# Reading an antibody interface on a putative rRNA nuclease

The target is a putative pre-16S rRNA nuclease from the Parcubacteria group. The site of interest spans a helix, the loop and strand that follow it, and neighboring loops.

Target sequence: MAALKQNYLGVDWGEKRIGLALGFAETKMALPFKTVSSLGELLAVIKAEEIEVIVLGNPQKLSGERSDNRKWLLFYSALKEKVSLPLYLQDERLSSKAVDALIGSKKDKVGRDEMAAAFILQAFFDSE

The binder is an antibody Fv with a heavy chain (HC) and a light chain (LC).

Starting sequences: VH: DVQLQESGPSLVKPSQTLSLTCSVTGDFIDYSVWSWIRKFPGNRLEYMGYVSGSGYTYYNPSLKSRISITRDTSKNQYYLDLNSVTTEDTATYYCANYHPIYWGQGTLVTVSA VL: DIVLTQSPATLSVTPGNSVSLSCRASQSVSFELHWYQQKSHESPRLLIKAASILNSGIPSRFSGSGSGTDFTLSINSVETEDFGMYFCQQDRRFPPTFGGGTKLEIK

Predicted structure:
Amino acid sequence: MAALKQNYLGVDWGEKRIGLALGFAETKMALPFKTVSSLGELLAVIKAEEIEVIVLGNPQKLSGERSDNRKWLLFYSALKEKVSLPLYLQDERLSSKAVDALIGSKKDKVGRDEMAAAFILQAFFDSE
Amino acid sequence: DVQLQESGPSLVKPSQTLSLTCSVTGDFIDYSVWSWIRKFPGNRLEYMGYVSGSGYTYYNPSLKSRISITRDTSKNQYYLDLNSVTTEDTATYYCANYHPIYWGQGTLVTVSA
Amino acid sequence: DIVLTQSPATLSVTPGNSVSLSCRASQSVSFELHWYQQKSHESPRLLIKAASILNSGIPSRFSGSGSGTDFTLSINSVETEDFGMYFCQQDRRFPPTFGGGTKLEIK
Repeated sequence: MAALKQNYLGVDWGEKRIGLALGFAETKMALPFKTVSSLGELLAVIKAEEIEVIVLGNPQKLSGERSDNRKWLLFYSALKEKVSLPLYLQDERLSSKAVDALIGSKKDKVGRDEMAAAFILQAFFDSE
Repeated sequence: DVQLQESGPSLVKPSQTLSLTCSVTGDFIDYSVWSWIRKFPGNRLEYMGYVSGSGYTYYNPSLKSRISITRDTSKNQYYLDLNSVTTEDTATYYCANYHPIYWGQGTLVTVSA
Repeated sequence: DIVLTQSPATLSVTPGNSVSLSCRASQSVSFELHWYQQKSHESPRLLIKAASILNSGIPSRFSGSGSGTDFTLSINSVETEDFGMYFCQQDRRFPPTFGGGTKLEIK
């Protein structure tokens, strides 16, 4: 009898780099994973890691204004079209504060993009 | 080309279990989230729940413990069981992917004595 | 659950004219509001994603706008093939919910 393992992917999208984090429903712990550079690479990771839930950072909440969110919205739309998976949005404001606290420590060798993705996914788990 | 096809009875008596099958062709159900959605007379749509590729399920609270969604990856099918139906469960039932973007044709199920 | 209220319930239009359909959410859904068309004897068809992004293959006479709680679907120069039901849908929170629909019919 197979244990139910539900793999989560945290995503911090940028135009040139997409930070990724892995998590599991049973542990609810997010771990920095890797950075990819395109939607195509992201889709390959989703398949290879058997991802069942995607948590995407939502940068729009900051100003509520039209900082250039058009490219992010196009990414969201393309991702929604390409995968048949739950796609939840997580407020990046909380993640930004957590990242700022860690950067203040100055001992972290983990890439900034992967860490941001981990904080996005961890915030999602903590809000459940 | 992913295609979804509902099958099952068109008439069910009150207090019985409504059981439907969705046959998926053009892809394997192991990877995606698959849903059941129904449309009542009067055009109200209700998202009933889903089953994931690993077998994880998530149900609309409005259906409480009456709903079960299961799958058989060897047949590339997934299923709906809705227990203790009443005439208020009369609807057109659709299988679909999660969002949804791909829909089956729909099957009308009438609950009547 | 997030309630989506569509208005008007029925909209009569002469082909060639433009129309706007309204969807209002009971609480903010940010931009996670999508539009579907359903013609008689057909399954729903996705028109607009994320309030404003046309789905692949949808004619450019369709457009969407809004965020938060107030959303609009616009059809510029309605064609005879556009008559049918239109639904808004949110997936900000589970369960996804649909509006009650607007019937677009020939005047």

Every structure and binding outcome here comes from computation, with nothing measured in the lab. Numbering runs sequentially along each chain rather than following an antibody scheme. Binder residues are marked HC or LC, and all others belong to the target.

In the starting model, the HC meets the target's Ser84 to Pro86 loop and Glu52, while the LC lies along the helix bearing Tyr76 and Lys80. Each round alters the best design so far, called the parent sequence, and is compared with it.

## The heavy-chain loops around target Ser84 and Glu52

What happens with HC Tyr56 to Gln and HC His99 to Leu? Predicted affinity falls sharply. In the parent sequence, the tyrosine rests against Gln6, and the histidine hydrogen-bonds to Lys80 and the Val83 backbone. Leucine's side chain cannot form such bonds, which may explain the loss, but the variant has no reliable modelled pose to check.

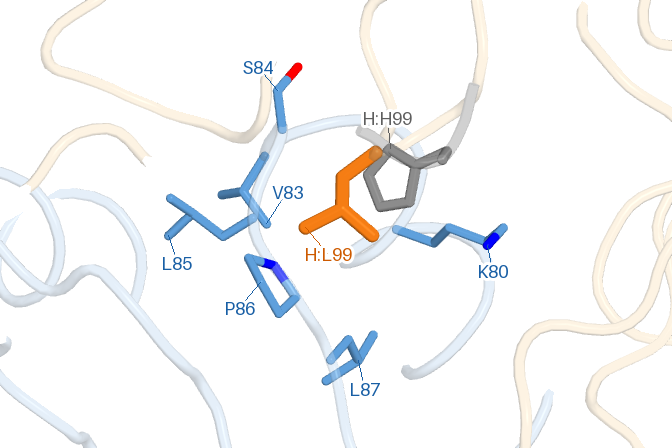
HC His99 to Leu, overlaid on the parent's pose near target Lys80 and Val83 to Leu87, with the old side chain gray, the new one orange and target residues blue. In every panel, a dashed line is a polar contact in that particular model; only those that persist from model to model count as bonds in the text.

How do HC Val33 to Ala and LC Ser52 to Asp fare? The pair outperforms the start in silico, and both changes carry forward. Alanine gives up valine's packing against Leu85 and Pro86, but keeps the backbone bond to Ser84 and adds further hydrogen bonding there. The aspartate forms a salt bridge with Arg66, where serine had no steady partner. Either change could be responsible.

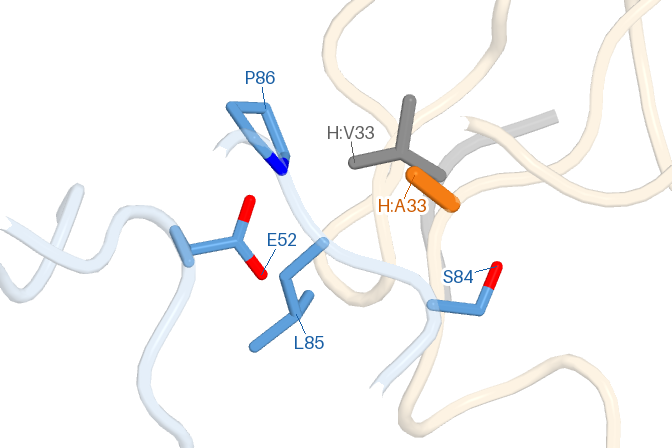
HC Val33 to Ala, beside target Glu52, Ser84, Leu85 and Pro86.

What about HC Tyr50 to Val with HC Ser52 to Leu? Predicted affinity holds about level, so the parent sequence stays. Valine loses the tyrosine's contact with Pro86, while leucine trades a hydrogen bond to Glu52 for packing against Gln6, Glu52 and Pro86. One side chain may be covering for the other.

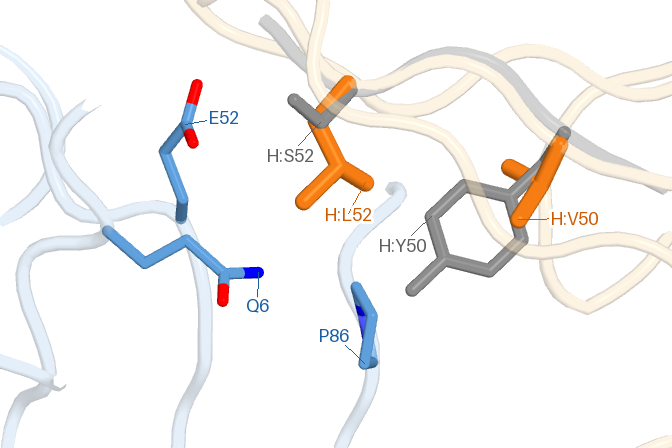
HC Ser52 to Leu and HC Tyr50 to Val, with target Gln6, Glu52 and Pro86.

Where do HC Ser54 to Asp and LC Ser30 to Val lead? The variant underperforms in silico and is dropped. Aspartate retains the backbone bond to Glu52 but loses serine's side-chain bond, and it puts a negative charge near Glu50 and Glu52. Repulsion is a plausible cause, since LC position 30 has no steady contact before or after.

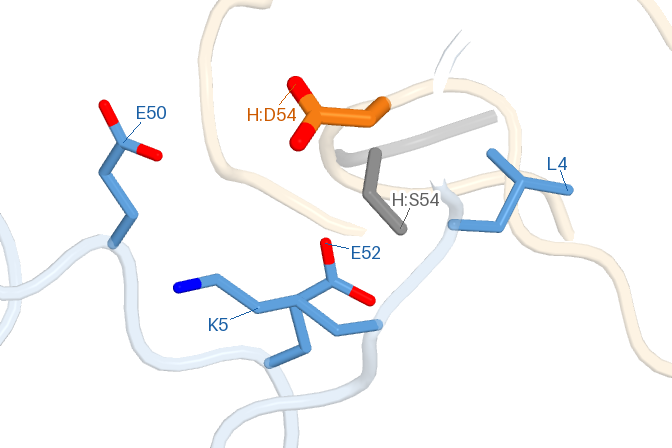
HC Ser54 to Asp, near target Leu4, Lys5, Glu50 and Glu52.

What comes of HC Gly53 to Ser plus HC Ser54 to Gln? Predicted affinity is essentially unchanged, and neither is kept. The new serine only grazes Ile51, Glu52 and Leu85. Glutamine preserves the backbone bond to Glu52 and hydrogen-bonds to the Glu50 backbone. A larger neutral residue seems to fit here, suggesting that aspartate's trouble is its charge.

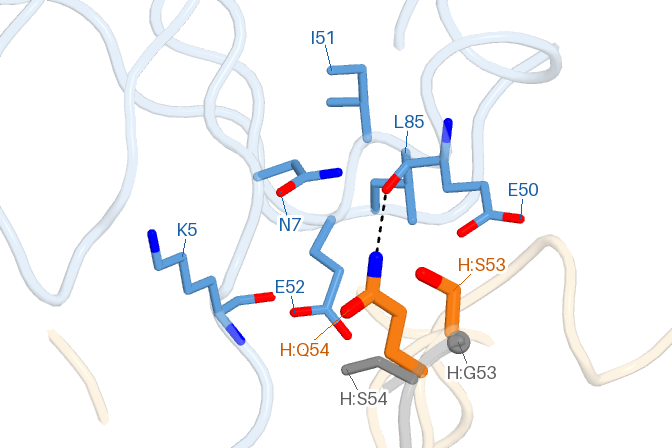
HC Ser54 to Gln and HC Gly53 to Ser, with target Glu50, Ile51, Glu52 and Leu85.

## The light chain's second loop and its heavy-chain counterparts

How does the design respond to HC His99 to Ala, LC Ala50 to Glu and LC Asp52 to Glu? It underperforms by a wide margin in silico. Alanine loses the histidine's hydrogen bonds and merely brushes Ser84. Both glutamates find salt bridges, LC Glu50 with Lys80 and LC Glu52 with Arg70, yet these do not rescue the design. The missing histidine is a likely cause, though the three changes cannot be separated.

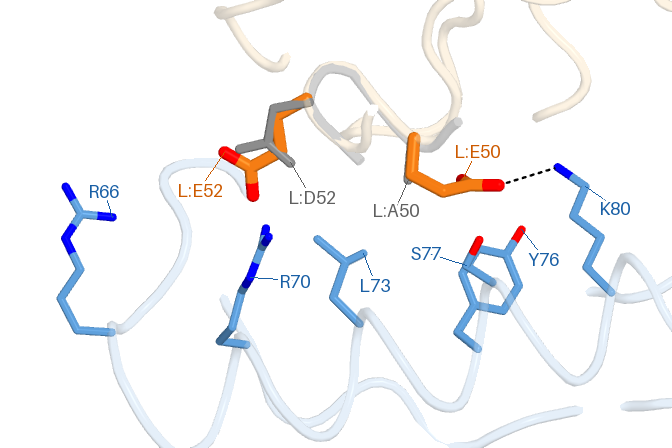
LC Ala50 to Glu and LC Asp52 to Glu, among target Arg66, Arg70, Leu73, Tyr76 and Lys80.

What do HC Gly55 to Ala and LC Asp52 to Lys do? They leave predicted affinity about where it was and are not adopted. HC position 55 makes no steady contact either way. Lysine replaces the salt bridge to Arg66 with a close approach of positive charges. The contacts do not explain why this is tolerated, but the outcome suggests that the bridge contributes little.

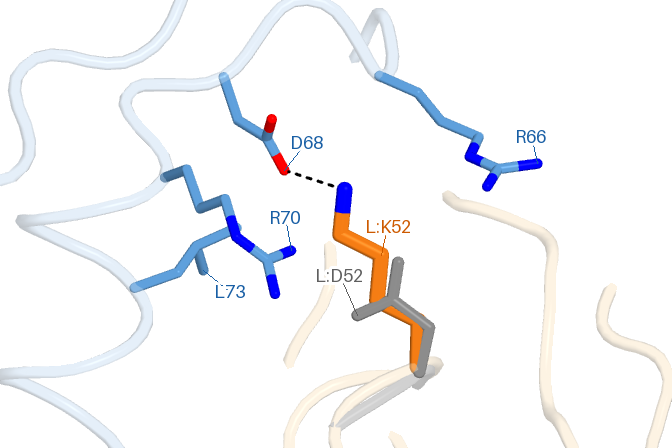
LC Asp52 to Lys, near target Arg66, Asp68, Arg70 and Leu73.

And HC Ala33 to Pro with LC Ser56 to Asn? A large fall in predicted affinity follows. The variant cannot be placed on the target with confidence. In the parent sequence, LC Ser56 only skims Glu81, whereas HC Ala33 bonds backbone to backbone with Ser84. Proline lacks an amide hydrogen and restricts the main chain, so it may disrupt that pairing.

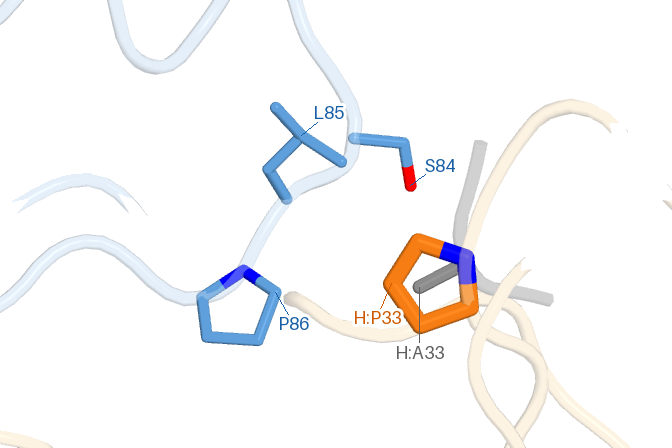
HC Ala33 to Pro, beside target Ser84, Leu85 and Pro86.

## The target's N-terminal loop, Lys47 and the Leu89 strand

What follows from HC Ser32 to Ala and HC Tyr56 to Arg? Predicted affinity rises, and both join the parent sequence. The tyrosine leaned on Leu4, while arginine lies along Leu4, Lys5 and Gln6, hydrogen-bonds to the Leu4 and Lys5 backbones, and forms a salt bridge with Glu52. A long, positive hydrogen-bond donor suits this mix of backbone carbonyls and an acid. Alanine touches Ser84 more lightly than serine did, so arginine looks the likelier contributor, although it is not tested alone.

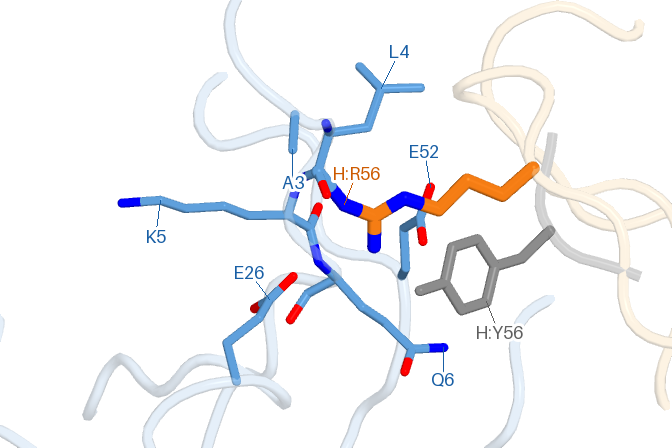
HC Tyr56 to Arg, with target Leu4, Lys5, Gln6 and Glu52.

How do HC Tyr31 to Asp and LC Pro96 to Phe compare? The result is roughly a tie in silico, and the parent sequence stands. Tyrosine's packing against Lys47 becomes a salt bridge, perhaps an even trade. Neither residue at LC position 96 engages the target steadily.

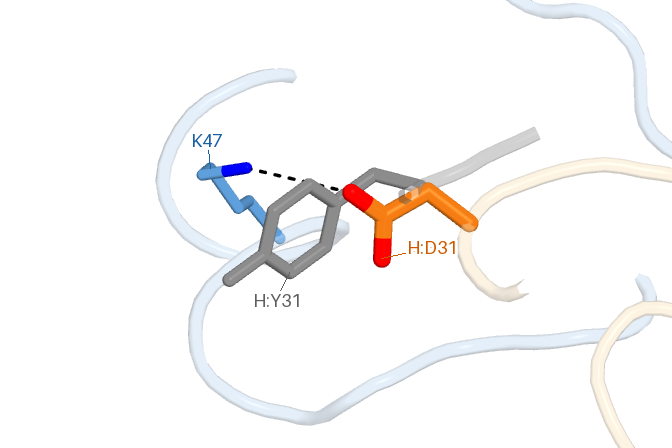
HC Tyr31 to Asp, next to target Lys47.

What is the effect of HC Tyr98 to Arg and LC Phe31 to Tyr? Predicted affinity falls steeply. HC Tyr98 had covered Leu85 and Pro86, a nonpolar patch that probably suits a ring better than a charge. LC Phe31 had rested against Arg66, and its added hydroxyl could matter too. No trustworthy pose emerges to settle the question.

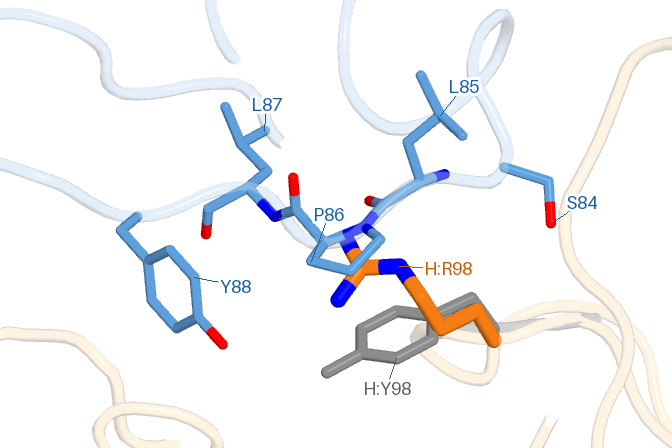
HC Tyr98 to Arg, overlaid on the parent's pose beside target Ser84 to Tyr88.

What about HC Phe28 to Ser, HC Ser52 to Gly and LC Glu32 to Gln? Together they perform much like the parent sequence in silico, and none is retained. HC position 28 has no steady contact, and glycine gives up serine's hydrogen bond to Glu52. Glutamine stays against Leu89, with its hydrogen bond going to the backbone of Leu87 instead of Leu89. These polar contacts appear negotiable.

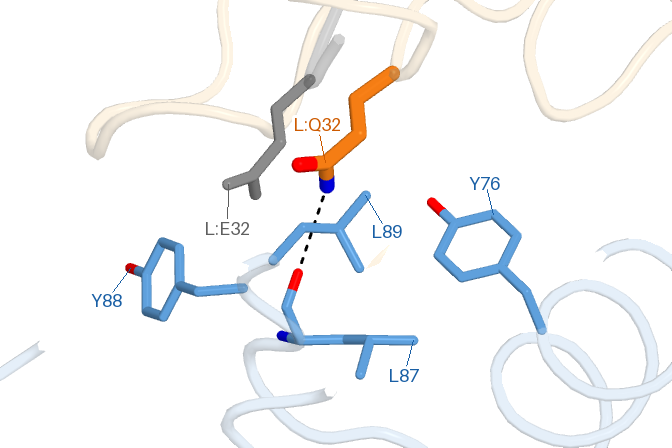
LC Glu32 to Gln, with target Tyr76, Leu87, Tyr88 and Leu89.

How do HC Tyr31 to Phe, HC Ala32 to Arg and HC Arg56 to Lys turn out? Predicted affinity falls, so they are set aside. Phenylalanine still meets Lys47, and the new arginine lies against Ser84. Lysine holds on to Leu4 but loses the contacts with Lys5, Gln6 and Glu52, hinting that charge alone cannot replace arginine's broad hydrogen-bonding tip. The salt bridge from LC Lys49 to Glu81 also disappears and may share the blame.

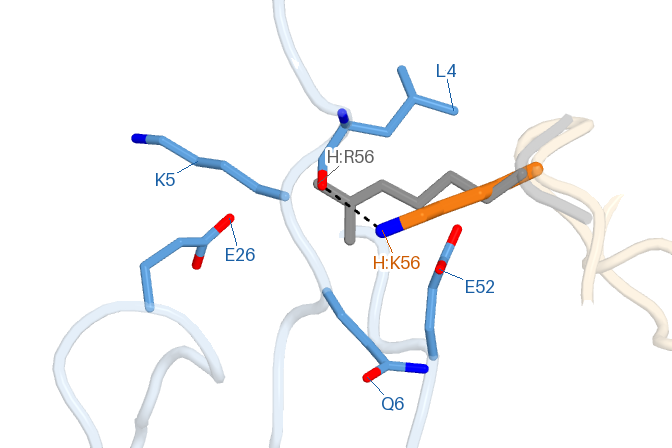
HC Arg56 to Lys, near target Leu4, Lys5, Gln6 and Glu52.

## Around target Leu85 and out to Lys47

What results from HC Gly53 to Pro, HC Pro100 to Leu and LC Ser30 to Glu? This trio outperforms the parent sequence in silico and carries forward. Proline settles against Glu52 and Leu85, where glycine had no steady contact, and may also stiffen its loop. HC Leu100 makes no steady contact, and LC Glu30 only grazes Asn58 and Gln60. Hydrogen bonds around Ser84 rearrange as well, so the gain cannot be assigned to one change.

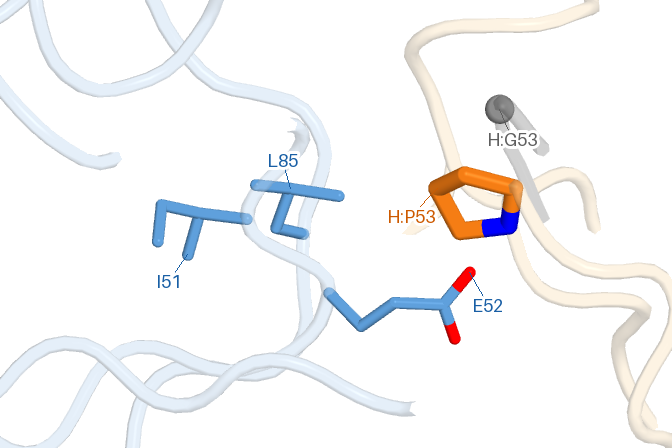
HC Gly53 to Pro, with target Ile51, Glu52 and Leu85.

Where do HC Pro53 to His and HC His99 to Leu take the design? It underperforms badly in silico. The changes remove the proline that met Glu52 and Leu85, and the histidine that now bonds to the Val83 and Leu85 backbones. Either loss could matter, and as in the earlier round with this leucine, the model finds no convincing pose.

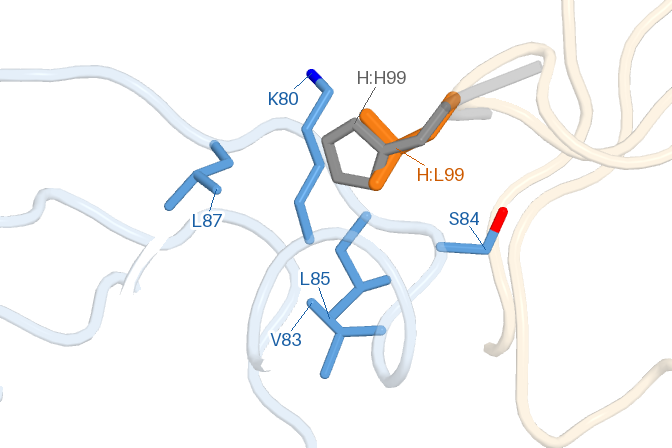
HC His99 to Leu, among target Lys80, Val83, Ser84, Leu85 and Leu87.

What about HC Pro53 to Val with HC His99 to Tyr? Predicted affinity again falls a long way. Valine keeps contact with Leu85 but not Glu52. Tyrosine does hydrogen-bond to the target backbone, at Leu85 and Leu87, but the bond to Val83 is gone, as is the one from LC His34 to Lys80. Histidine's size and geometry may therefore matter as much as its polarity.

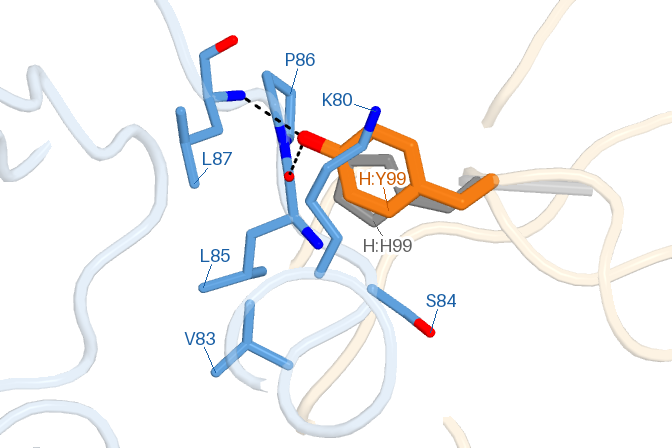
HC His99 to Tyr, beside target Lys80 and Val83 to Leu87.

How does HC Tyr31 to Asp fare alongside LC Arg92 to Lys? There is little change in predicted affinity, and the parent sequence remains. Aspartate again exchanges packing for a salt bridge with Lys47, while LC position 92 has no steady contact in either form.

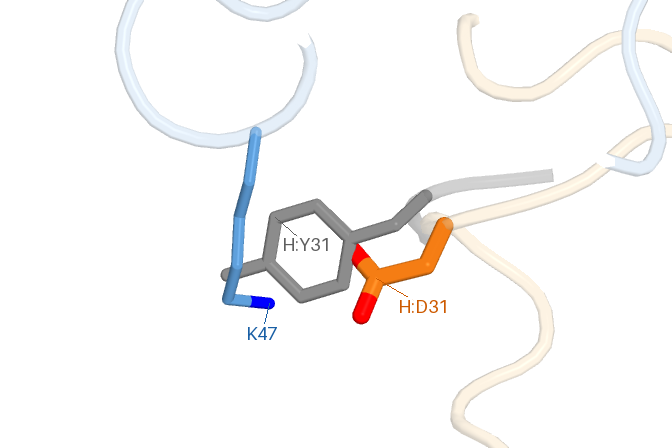
HC Tyr31 to Asp, shown with target Lys47.

## The interface as a whole

The best design carries HC Ser32 to Ala, HC Val33 to Ala, HC Gly53 to Pro, HC Tyr56 to Arg, HC Pro100 to Leu, LC Ser30 to Glu and LC Ser52 to Asp. It far outperforms the start in silico, and its interface is predicted with confidence.

Final sequences: VH: DVQLQESGPSLVKPSQTLSLTCSVTGDFIDYAAWSWIRKFPGNRLEYMGYVSPSGRTYYNPSLKSRISITRDTSKNQYYLDLNSVTTEDTATYYCANYHLIYWGQGTLVTVSA VL: DIVLTQSPATLSVTPGNSVSLSCRASQSVEFELHWYQQKSHESPRLLIKAADILNSGIPSRFSGSGSGTDFTLSINSVETEDFGMYFCQQDRRFPPTFGGGTKLEIK

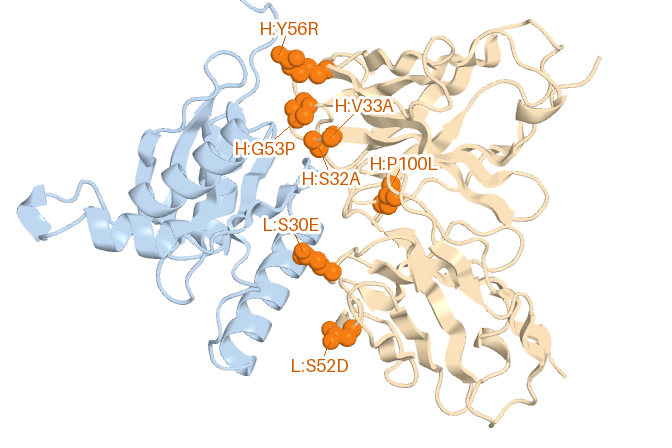
The final complex, with the target pale blue, the binder pale orange and side chains that differ from the start as orange spheres.

The predictions favor a binder that grips the target's Val83 to Pro86 loop. HC His99 offers a compact polar ring that bonds to the loop's backbone, HC Tyr98 lays an aromatic ring over Leu85 and Pro86, and HC Ala33 pairs its main chain with Ser84. Nearby, they favor proline at HC position 53, a neutral polar residue at HC position 54, and arginine at HC position 56. That arginine still meets Leu4 and Gln6 in the final model, though its salt bridge does not persist.

Along the helix, LC Phe31, LC Ala50 and LC Ile53 provide nonpolar packing, while LC Asp91 and LC Lys49 pair with Lys80 and Glu81. These roles rest mostly on modelled contacts. HC positions 31 and 52 and LC position 52 appear more forgiving, and an added salt bridge is no guarantee of higher predicted affinity.

The predictions argue against replacing HC His99, placing proline at HC position 33 or arginine at HC position 98, and bringing an acid close to target Glu50 and Glu52. Because every round combines changes, these preferences remain inferences. The best supported concerns HC His99: every variant that lacks it underperforms heavily in silico.